This site poses a problem of mixed chemistry: a binder must cover a nonpolar helical surface while accommodating the charged side chains around it, many of them arginines. The target is the Holliday junction resolvase RuvX from Acidiferrobacter, and the binder is a 69-residue minibinder.

Target sequence: MNTQTYLGFDYGTKSIGVAVGRLASARAEGAGCVAGLKSGPDWDAISRLVQLWQPQGLVVGLPRNMDGTDNAMTALSLRFGRRLDGRYHLPVYWVDERLTTVAVREHVRDTGARKTRRKAMLDTLAAVAILQAFFDEPQQRTRWQEQGKAG

Starting binder: SLLSFDQQHKLAPMLFYGAMRGIMQALENVPDDEDAEKTEDEIMQIAREVLEAYYEIRDKIKEEEAAAQ

Computed backbone of the complex, before any changes:
Amino acid sequence: MNTQTYLGFDYGTKSIGVAVGRLASARAEGAGCVAGLKSGPDWDAISRLVQLWQPQGLVVGLPRNMDGTDNAMTALSLRFGRRLDGRYHLPVYWVDERLTTVAVREHVRDTGARKTRRKAMLDTLAAVAILQAFFDEPQQRTRWQEQGKAG
Amino acid sequence: SLLSFDQQHKLAPMLFYGAMRGIMQALENVPDDEDAEKTEDEIMQIAREVLEAYYEIRDKIKEEEAAAQ
Repeated sequence: MNTQTYLGFDYGTKSIGVAVGRLASARAEGAGCVAGLKSGPDWDAISRLVQLWQPQGLVVGLPRNMDGTDNAMTALSLRFGRRLDGRYHLPVYWVDERLTTVAVREHVRDTGARKTRRKAMLDTLAAVAILQAFFDEPQQRTRWQEQGKAG
Repeated sequence: SLLSFDQQHKLAPMLFYGAMRGIMQALENVPDDEDAEKTEDEIMQIAREVLEAYYEIRDKIKEEEAAAQ
């Protein structure tokens, strides 16, 4: 019964950080990165992660401006989660980093981490923080799911 | 411990996300020199240790709460 696994995603157009964790332990850990292709996300790579981990739910970070307004990444992250839902038919949760305990994403956003290696590390850590927030705030899960649908 | 259960419960998440923010800033500021990859690996090892410490604190708080009931 406590075998539920979740994948967390830090969406970016050039790179997508991935984290994994089981609900029972509520511990998020890095699971690598997926490339952003000119055609969009590398769906073959994402499908391999879904097949490997057999998650029961998918978690996506939802960035916003500090004043609460949407930015370009807000729309892209909402769309990415909707595409996850459409492809895998799993529950999707959009963790609103401003409405949680920590706005970690503002330090990691696409500010031009120039080296592919370093950017992958940053994106993976962001995904870990996103998934950990999902585990740490169980009372927010319904709102986070509805947030992406109402958007 | 020097802090009550309530204080530990409130402070642990703040410490975790603050440390994660600092780790990310350190990665962004690694000099582009011949040791950059070694420095990045050391920072990532610190990140793993920070996560483990967070989980130990969180789990200890849960154990103490269960024992107090």

Every structure here, and every gain, loss or tie in binding, is a computational estimate rather than a measurement.

The binder meets the target with two helices and their connecting loop. Its methionines lie against target M121, L122 and L125, its acidic residues face target R114, R117 and R118, and its aromatic rings gather near target Q132. Each mutant changes the running best, which at first is the starting binder.

## Mutant 1: position 24

Would M to Q at position 24 be preferred over the running best for engaging the target?

Result: No, the running best is predicted to bind better. In the first helix, binder M24 rests against target L122, L125 and A126. Glutamine keeps only L122 of these and hydrogen-bonds to the backbone of target A103. That polar bond probably fails to repay the lost nonpolar contact.

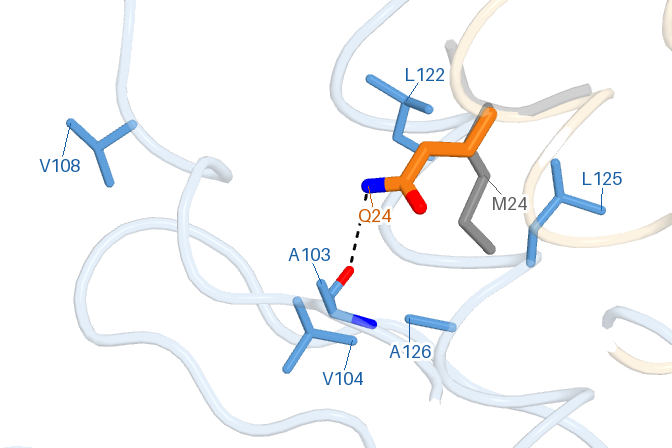
M to Q at position 24, with the old side chain gray, the new one orange, and target residues including A103, L122, L125 and A126 blue. Throughout, dashed lines are the polar contacts of just the one model drawn; the discussion ignores those that don't recur across predictions.

## Mutant 2: position 54

Is Y to R at position 54 deleterious to binding?

Result: Yes, it is predicted to be deleterious. Binder Y54, in the second helix, lies against target Q132 and hydrogen-bonds to D136. Arginine forms a salt bridge with target D136, but both it and binder Y55 lose their packing against Q132. The charge pair apparently does not compensate.

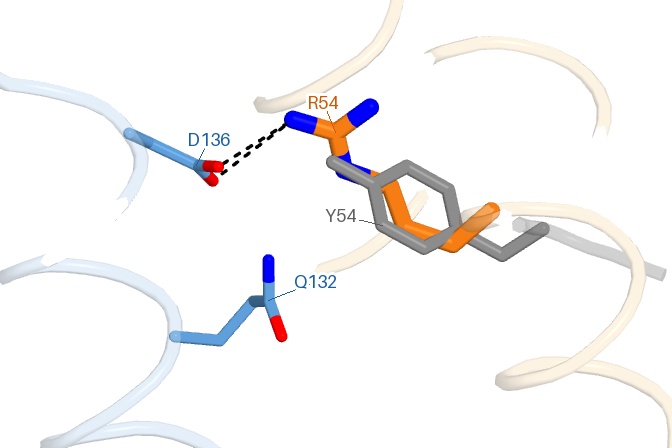
Y to R at position 54, beside target Q132 and D136.

## Mutant 3: position 52

Is E to D at position 52 a neutral change as far as binding goes?

Result: Yes, it is computed to be neutral, and the running best stays. Binder E52, in the second helix, forms a salt bridge with target R27. Aspartate, one methylene shorter, holds no lasting contact, which suggests that this bridge is dispensable.

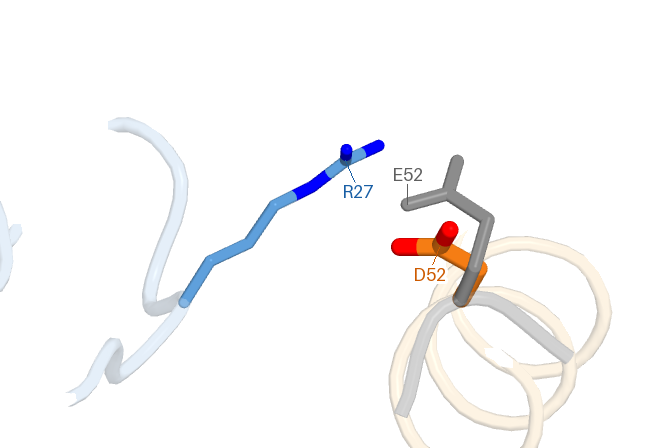
E to D at position 52, beside target R27.

## Mutant 4: positions 28 and 62

Compare the running best with a mutant carrying E to L at position 28 and K to R at position 62: which binds more tightly?

Result: Neither; they look equivalent in the prediction. Glutamate and leucine at binder position 28 both lean on target L122. Late in the second helix, K62 has no stable partner, and arginine only grazes target A26. Neither change is kept.

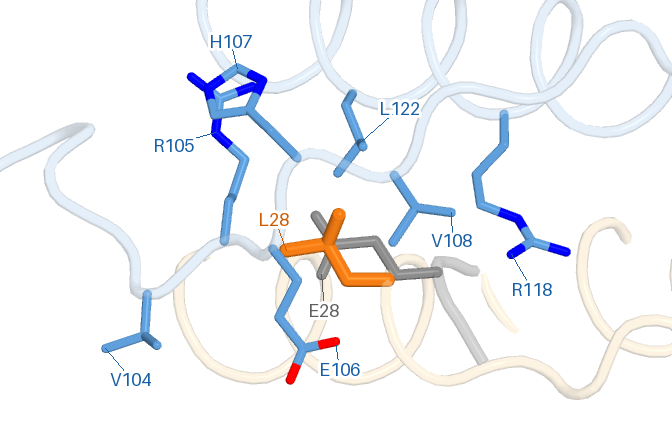
E to L at position 28, with target residues including R105, R118 and L122.

## Mutant 5: positions 30 and 59

If we change V to S at position 30 and D to E at position 59, do we lose affinity?

Result: No, predicted affinity holds, though the pair is not adopted. In the binder's loop, serine keeps valine's backbone hydrogen bond to target R118 and replaces its packing with further hydrogen bonding. In the second helix, E59 loses the salt bridge that D59 makes with target R27. These and other small gains and losses may offset one another.

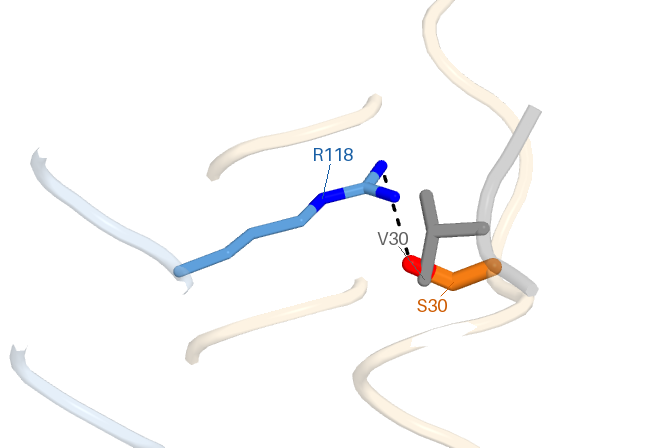
V to S at position 30, beside target R118.

## Mutant 6: positions 20 and 55

Would M to R at position 20, with Y to R at position 55, be preferred over the running best?

Result: No, the running best is predicted to bind far better. Binder M20 covers target L125, while binder Y55 lies against target R27 and Q132 and hydrogen-bonds to Q132 and the A28 backbone. The mutant cannot be placed reliably, so its contacts are unknown. Positive charge beside a leucine or another arginine is plausibly costly, but neither change can be blamed alone.

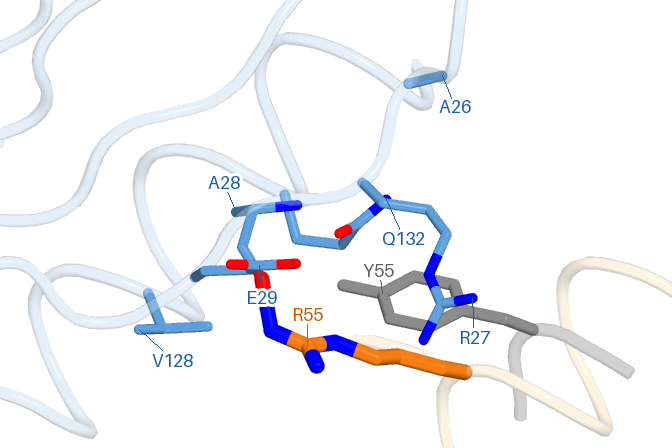
Y to R at position 55, with target residues including R27, A28 and Q132.

## Mutant 7: positions 44 and 52

Is M to R at position 44, with E to V at position 52, deleterious to binding?

Result: Yes, modelled binding weakens. Binder M44, in the second helix, spans target M121 and L125. Arginine loses L125 and brings its charge near target R117. Valine gives up the bridge to target R27, but mutant 3 tolerates that loss, so R44 is the likelier cause.

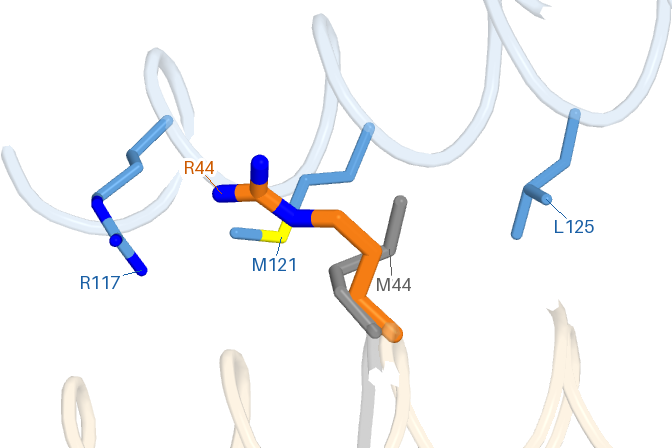
M to R at position 44, beside target R117, M121 and L125.

## Mutant 8: position 40

Is E to D at position 40 neutral for binding?

Result: No, it is predicted to be detrimental. Binder E40, early in the second helix, pairs with target R117 and R118. Aspartate retains the R118 bridge and contact with target M121 but loses R117, and binder V30 loses its backbone bond to R118. Reach seems to matter here as well as charge.

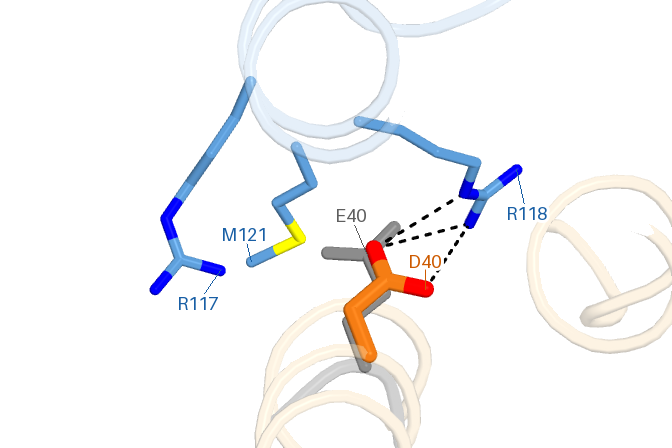
E to D at position 40, beside target R117, R118 and M121.

## Mutant 9: positions 24 and 54

Which binds more tightly, the running best or a mutant with M to Y at position 24 and Y to L at position 54?

Result: Neither; their computed binding is similar, and the running best stays. Binder Y24 keeps methionine's partners, adds target V102 and V104, and hydrogen-bonds to the target backbone at L125 and A126. Binder L54 loses tyrosine's hold on target Q132 and D136. A gain may be cancelling a loss, but neither change is tested alone.

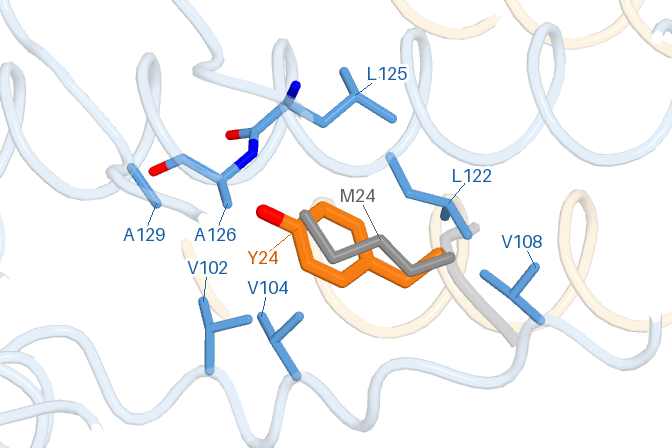
M to Y at position 24, with target residues including V102, V104, L125 and A126.

## Mutant 10: position 17

If we change Y to F at position 17, do we lose affinity?

Result: No, we gain predicted affinity, and this mutant becomes the running best. Binder Y17, in the first helix, sits on target A129 and A133 and hydrogen-bonds to the A133 backbone. Phenylalanine lacks the hydroxyl and loses that bond, but keeps both alanines and adds target T100. A plain ring may settle better on this largely nonpolar patch, at least in this binder.

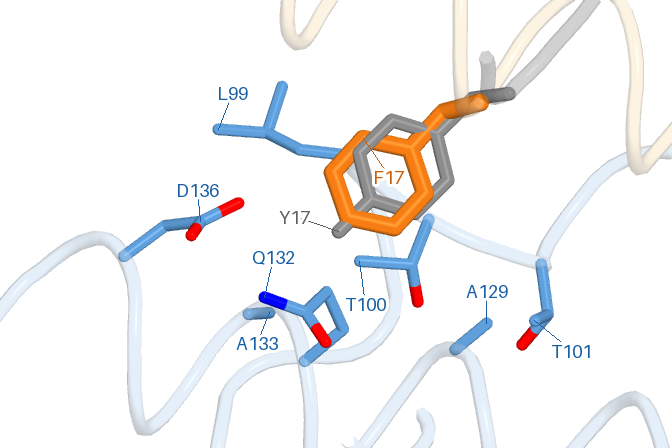
Y to F at position 17, with target residues including T100, A129 and A133.

## Mutant 11: positions 52 and 55

Would E to D at position 52, with Y to H at position 55, be preferred over the running best?

Result: No; neither is predicted to bind better, and the pair is set aside. Binder D52 again lets go of target R27. Histidine preserves tyrosine's contact with target R27 and its hydrogen bond to Q132, which may suffice even though the bond to the target A28 backbone disappears.

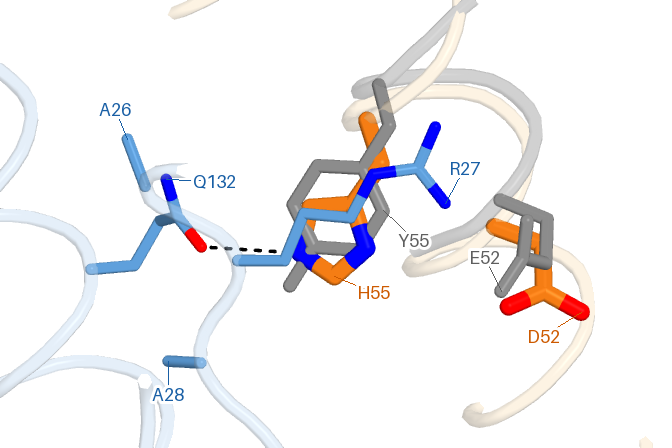
Y to H at position 55 and E to D at position 52, beside target A26, R27, A28 and Q132.

## Mutant 12: positions 40 and 58

Is E to F at position 40, with R to K at position 58, deleterious to binding?

Result: Yes, and the predicted loss is large. Phenylalanine lies among target R114, R117 and R118 but cannot replace glutamate's salt bridges. Further along the second helix, binder R58 bonds to the target backbone at S25 and A26 and pairs with target D136, whereas lysine merely brushes D136. Either loss of polar contacts could contribute.

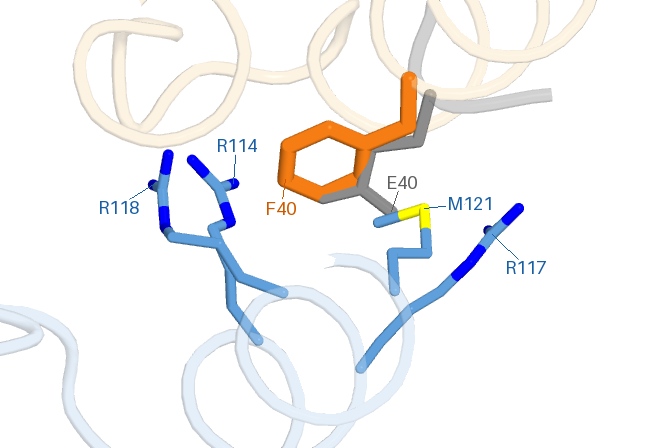
E to F at position 40, beside target R114, R117, R118 and M121.

## Mutant 13: positions 13 and 23

Is P to R at position 13, with I to V at position 23, neutral for binding?

Result: No, it is computed to be beneficial, and both changes join F17 in the running best. Binder P13 only skims target D136, while arginine forms a salt bridge with target E137. Removing proline may also steady the first helix. At binder position 23, either residue scarcely reaches target L125. The contacts point toward R13, although its effect is not isolated.

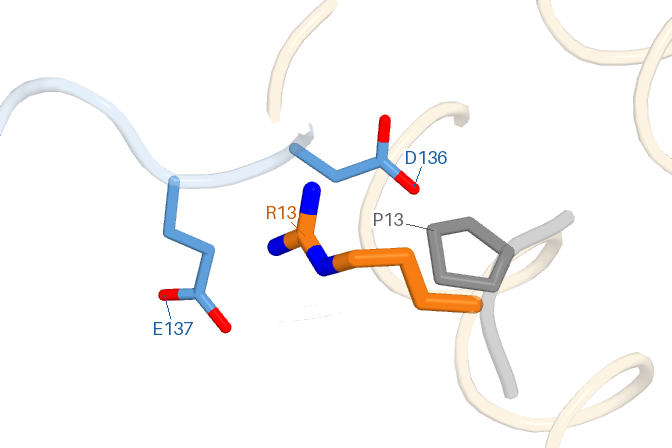
P to R at position 13, beside target D136 and E137.

## Mutant 14: position 17

Compare F to Y at position 17 with the running best: which binds more tightly?

Result: Neither, by prediction, so F17 stays. Tyrosine now rests on target L99 and T100, whereas phenylalanine covers T100, A129 and A133. The advantage seen in mutant 10 may therefore depend on the surrounding sequence; the contacts do not settle why.

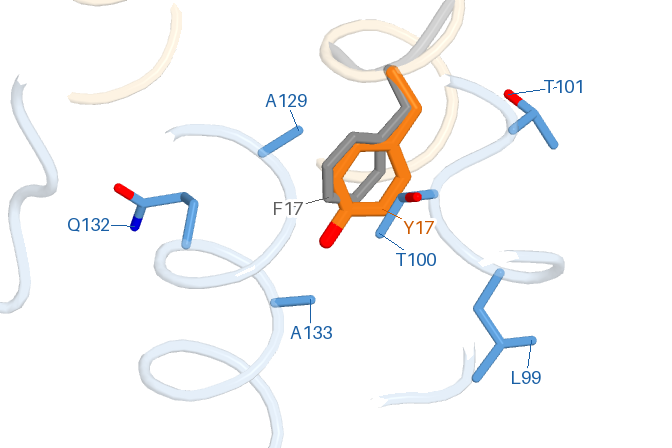
F to Y at position 17, with target residues including L99, T100, A129 and A133.

## Mutant 15: positions 47 and 55

If we change A to F at position 47 and Y to F at position 55, do we lose affinity?

Result: Yes, predicted affinity falls. In the second helix, F47 presses on target L125, which alanine hardly reaches. Binder F55 stays against target R27 and Q132 but loses the hydrogen bonds to Q132 and the A28 backbone. Since the tolerated histidine keeps the Q132 bond, lost polarity is a plausible cause, though added bulk at position 47 could also hurt.

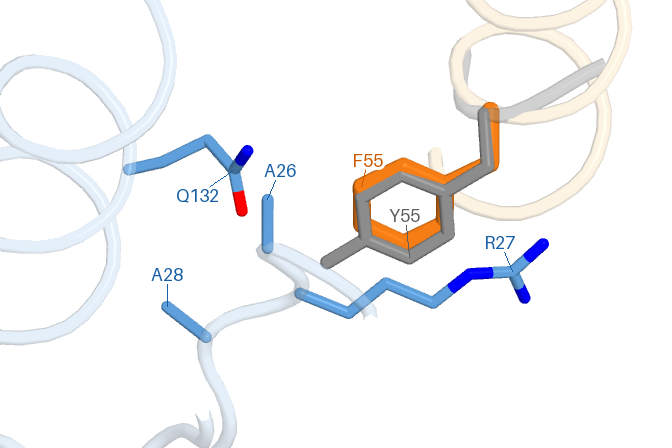
Y to F at position 55, beside target A26, R27, A28 and Q132.

## Mutant 16: positions 17 and 28

Would F to Y at position 17, with E to N at position 28, be preferred over the running best?

Result: No; modelled binding is about equal, and neither change is kept. Binder Y17 retains target T100 and A133 but loses A129. Asparagine has only glancing contact with target R118 and L122, suggesting that binder E28's packing against L122 contributes little.

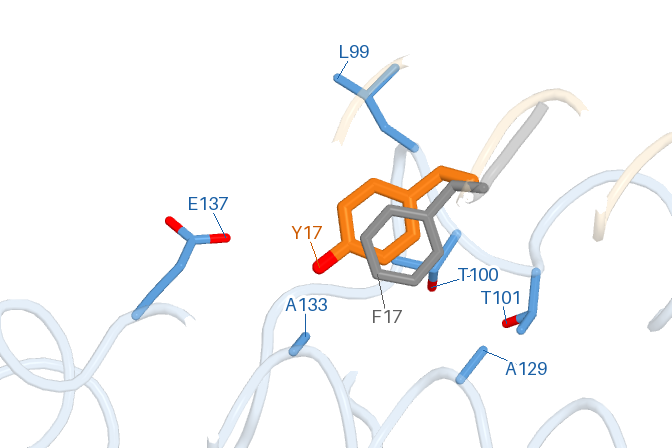
F to Y at position 17, with target residues including T100, A129 and A133.

## Mutant 17: position 37

Is E to Y at position 37 deleterious to binding?

Result: No, it is predicted to be neutral, and E37 stays. Early in the binder's second helix, glutamate lies along target R117. Tyrosine keeps that contact, adds a backbone hydrogen bond with R117 and reaches target R114. The contacts do not explain why these additions bring no benefit.

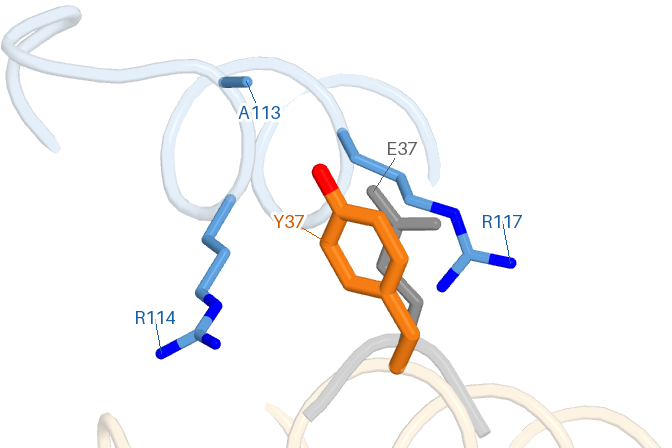
E to Y at position 37, beside target A113, R114 and R117.

## Mutant 18: positions 28 and 52

Is E to V at position 28, with E to W at position 52, neutral as far as binding goes?

Result: Yes, it is computed to be neutral, and the running best stands. Valine takes over glutamate's contact with target L122, while tryptophan trades the salt bridge with target R27 for a faint touch. Both binder positions again appear permissive.

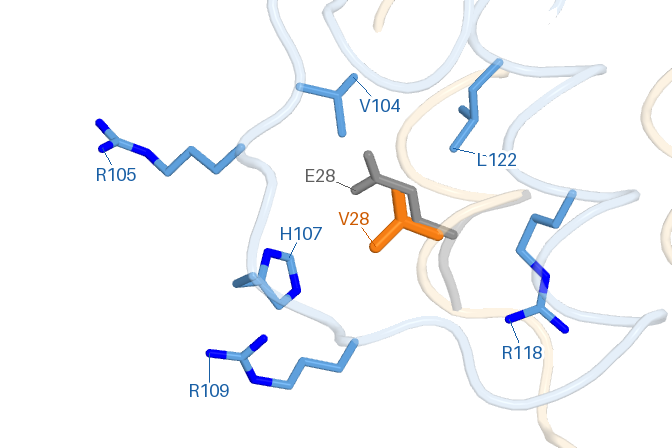
E to V at position 28, with target residues including R105, R118 and L122.

## Mutant 19: positions 23 and 32

Which binds more tightly, the running best or a mutant with V to K at position 23 and D to E at position 32?

Result: The running best does, by a large predicted margin. In the binder's loop, E32 keeps aspartate's bridge to target R114 and also pairs with R118, while binder L27 loses its packing against R118. Binder K23 gives up only a marginal contact with target L125. These shifts hardly explain so large a drop; lysine may instead disturb nonpolar packing between the binder's helices.

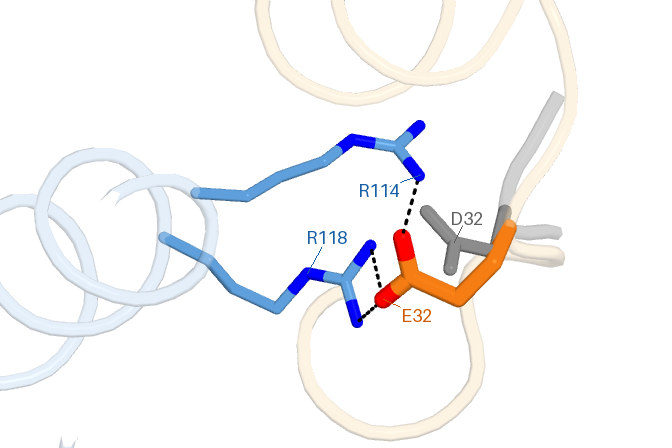
D to E at position 32, beside target R114 and R118.

## What the target asks of a binder

The overall best is mutant 13, which carries P to R at position 13, Y to F at position 17 and I to V at position 23. It is predicted to bind far better than the starting binder, with a confidently modelled interface.

Final binder: SLLSFDQQHKLARMLFFGAMRGVMQALENVPDDEDAEKTEDEIMQIAREVLEAYYEIRDKIKEEEAAAQ

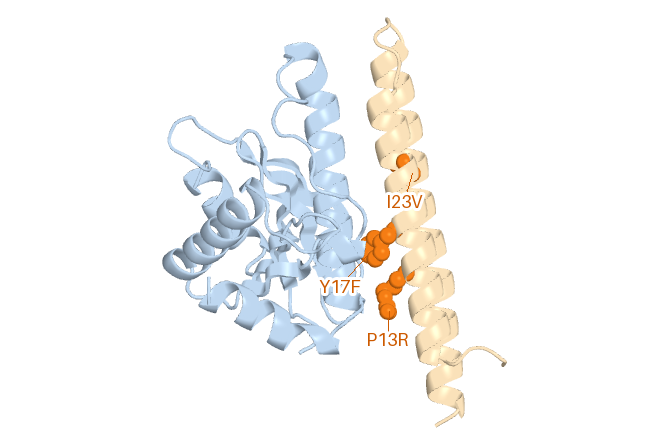
The final complex, with the target pale blue, the binder pale orange and side chains that differ from the start as orange spheres.

The predictions favor a nonpolar centre, with binder M20, M24, L27 and M44 covering target M121, L122 and L125. Beside it, they favor an aromatic ring at binder position 17, where phenylalanine matches or beats tyrosine.

Around that centre, they favor polar groups with the right reach: glutamate at binder position 40 for target R117 and R118, and a hydrogen-bonding ring at position 55 for target R27 and Q132. Tyrosine is preferred to arginine at binder position 54. Binder R13, facing target E137, and binder R58, facing target S25, A26 and D136, look worth keeping, although the evidence comes from paired changes. Binder positions 28, 37 and 52 appear to allow more variety.

The predictions argue against glutamine at binder position 24 and against shortening E40. Less certainly, because each comes with another change, they argue against positive charge at binder positions 20, 23, 44 and 55, and against phenylalanine in place of the polar groups at positions 40 and 55.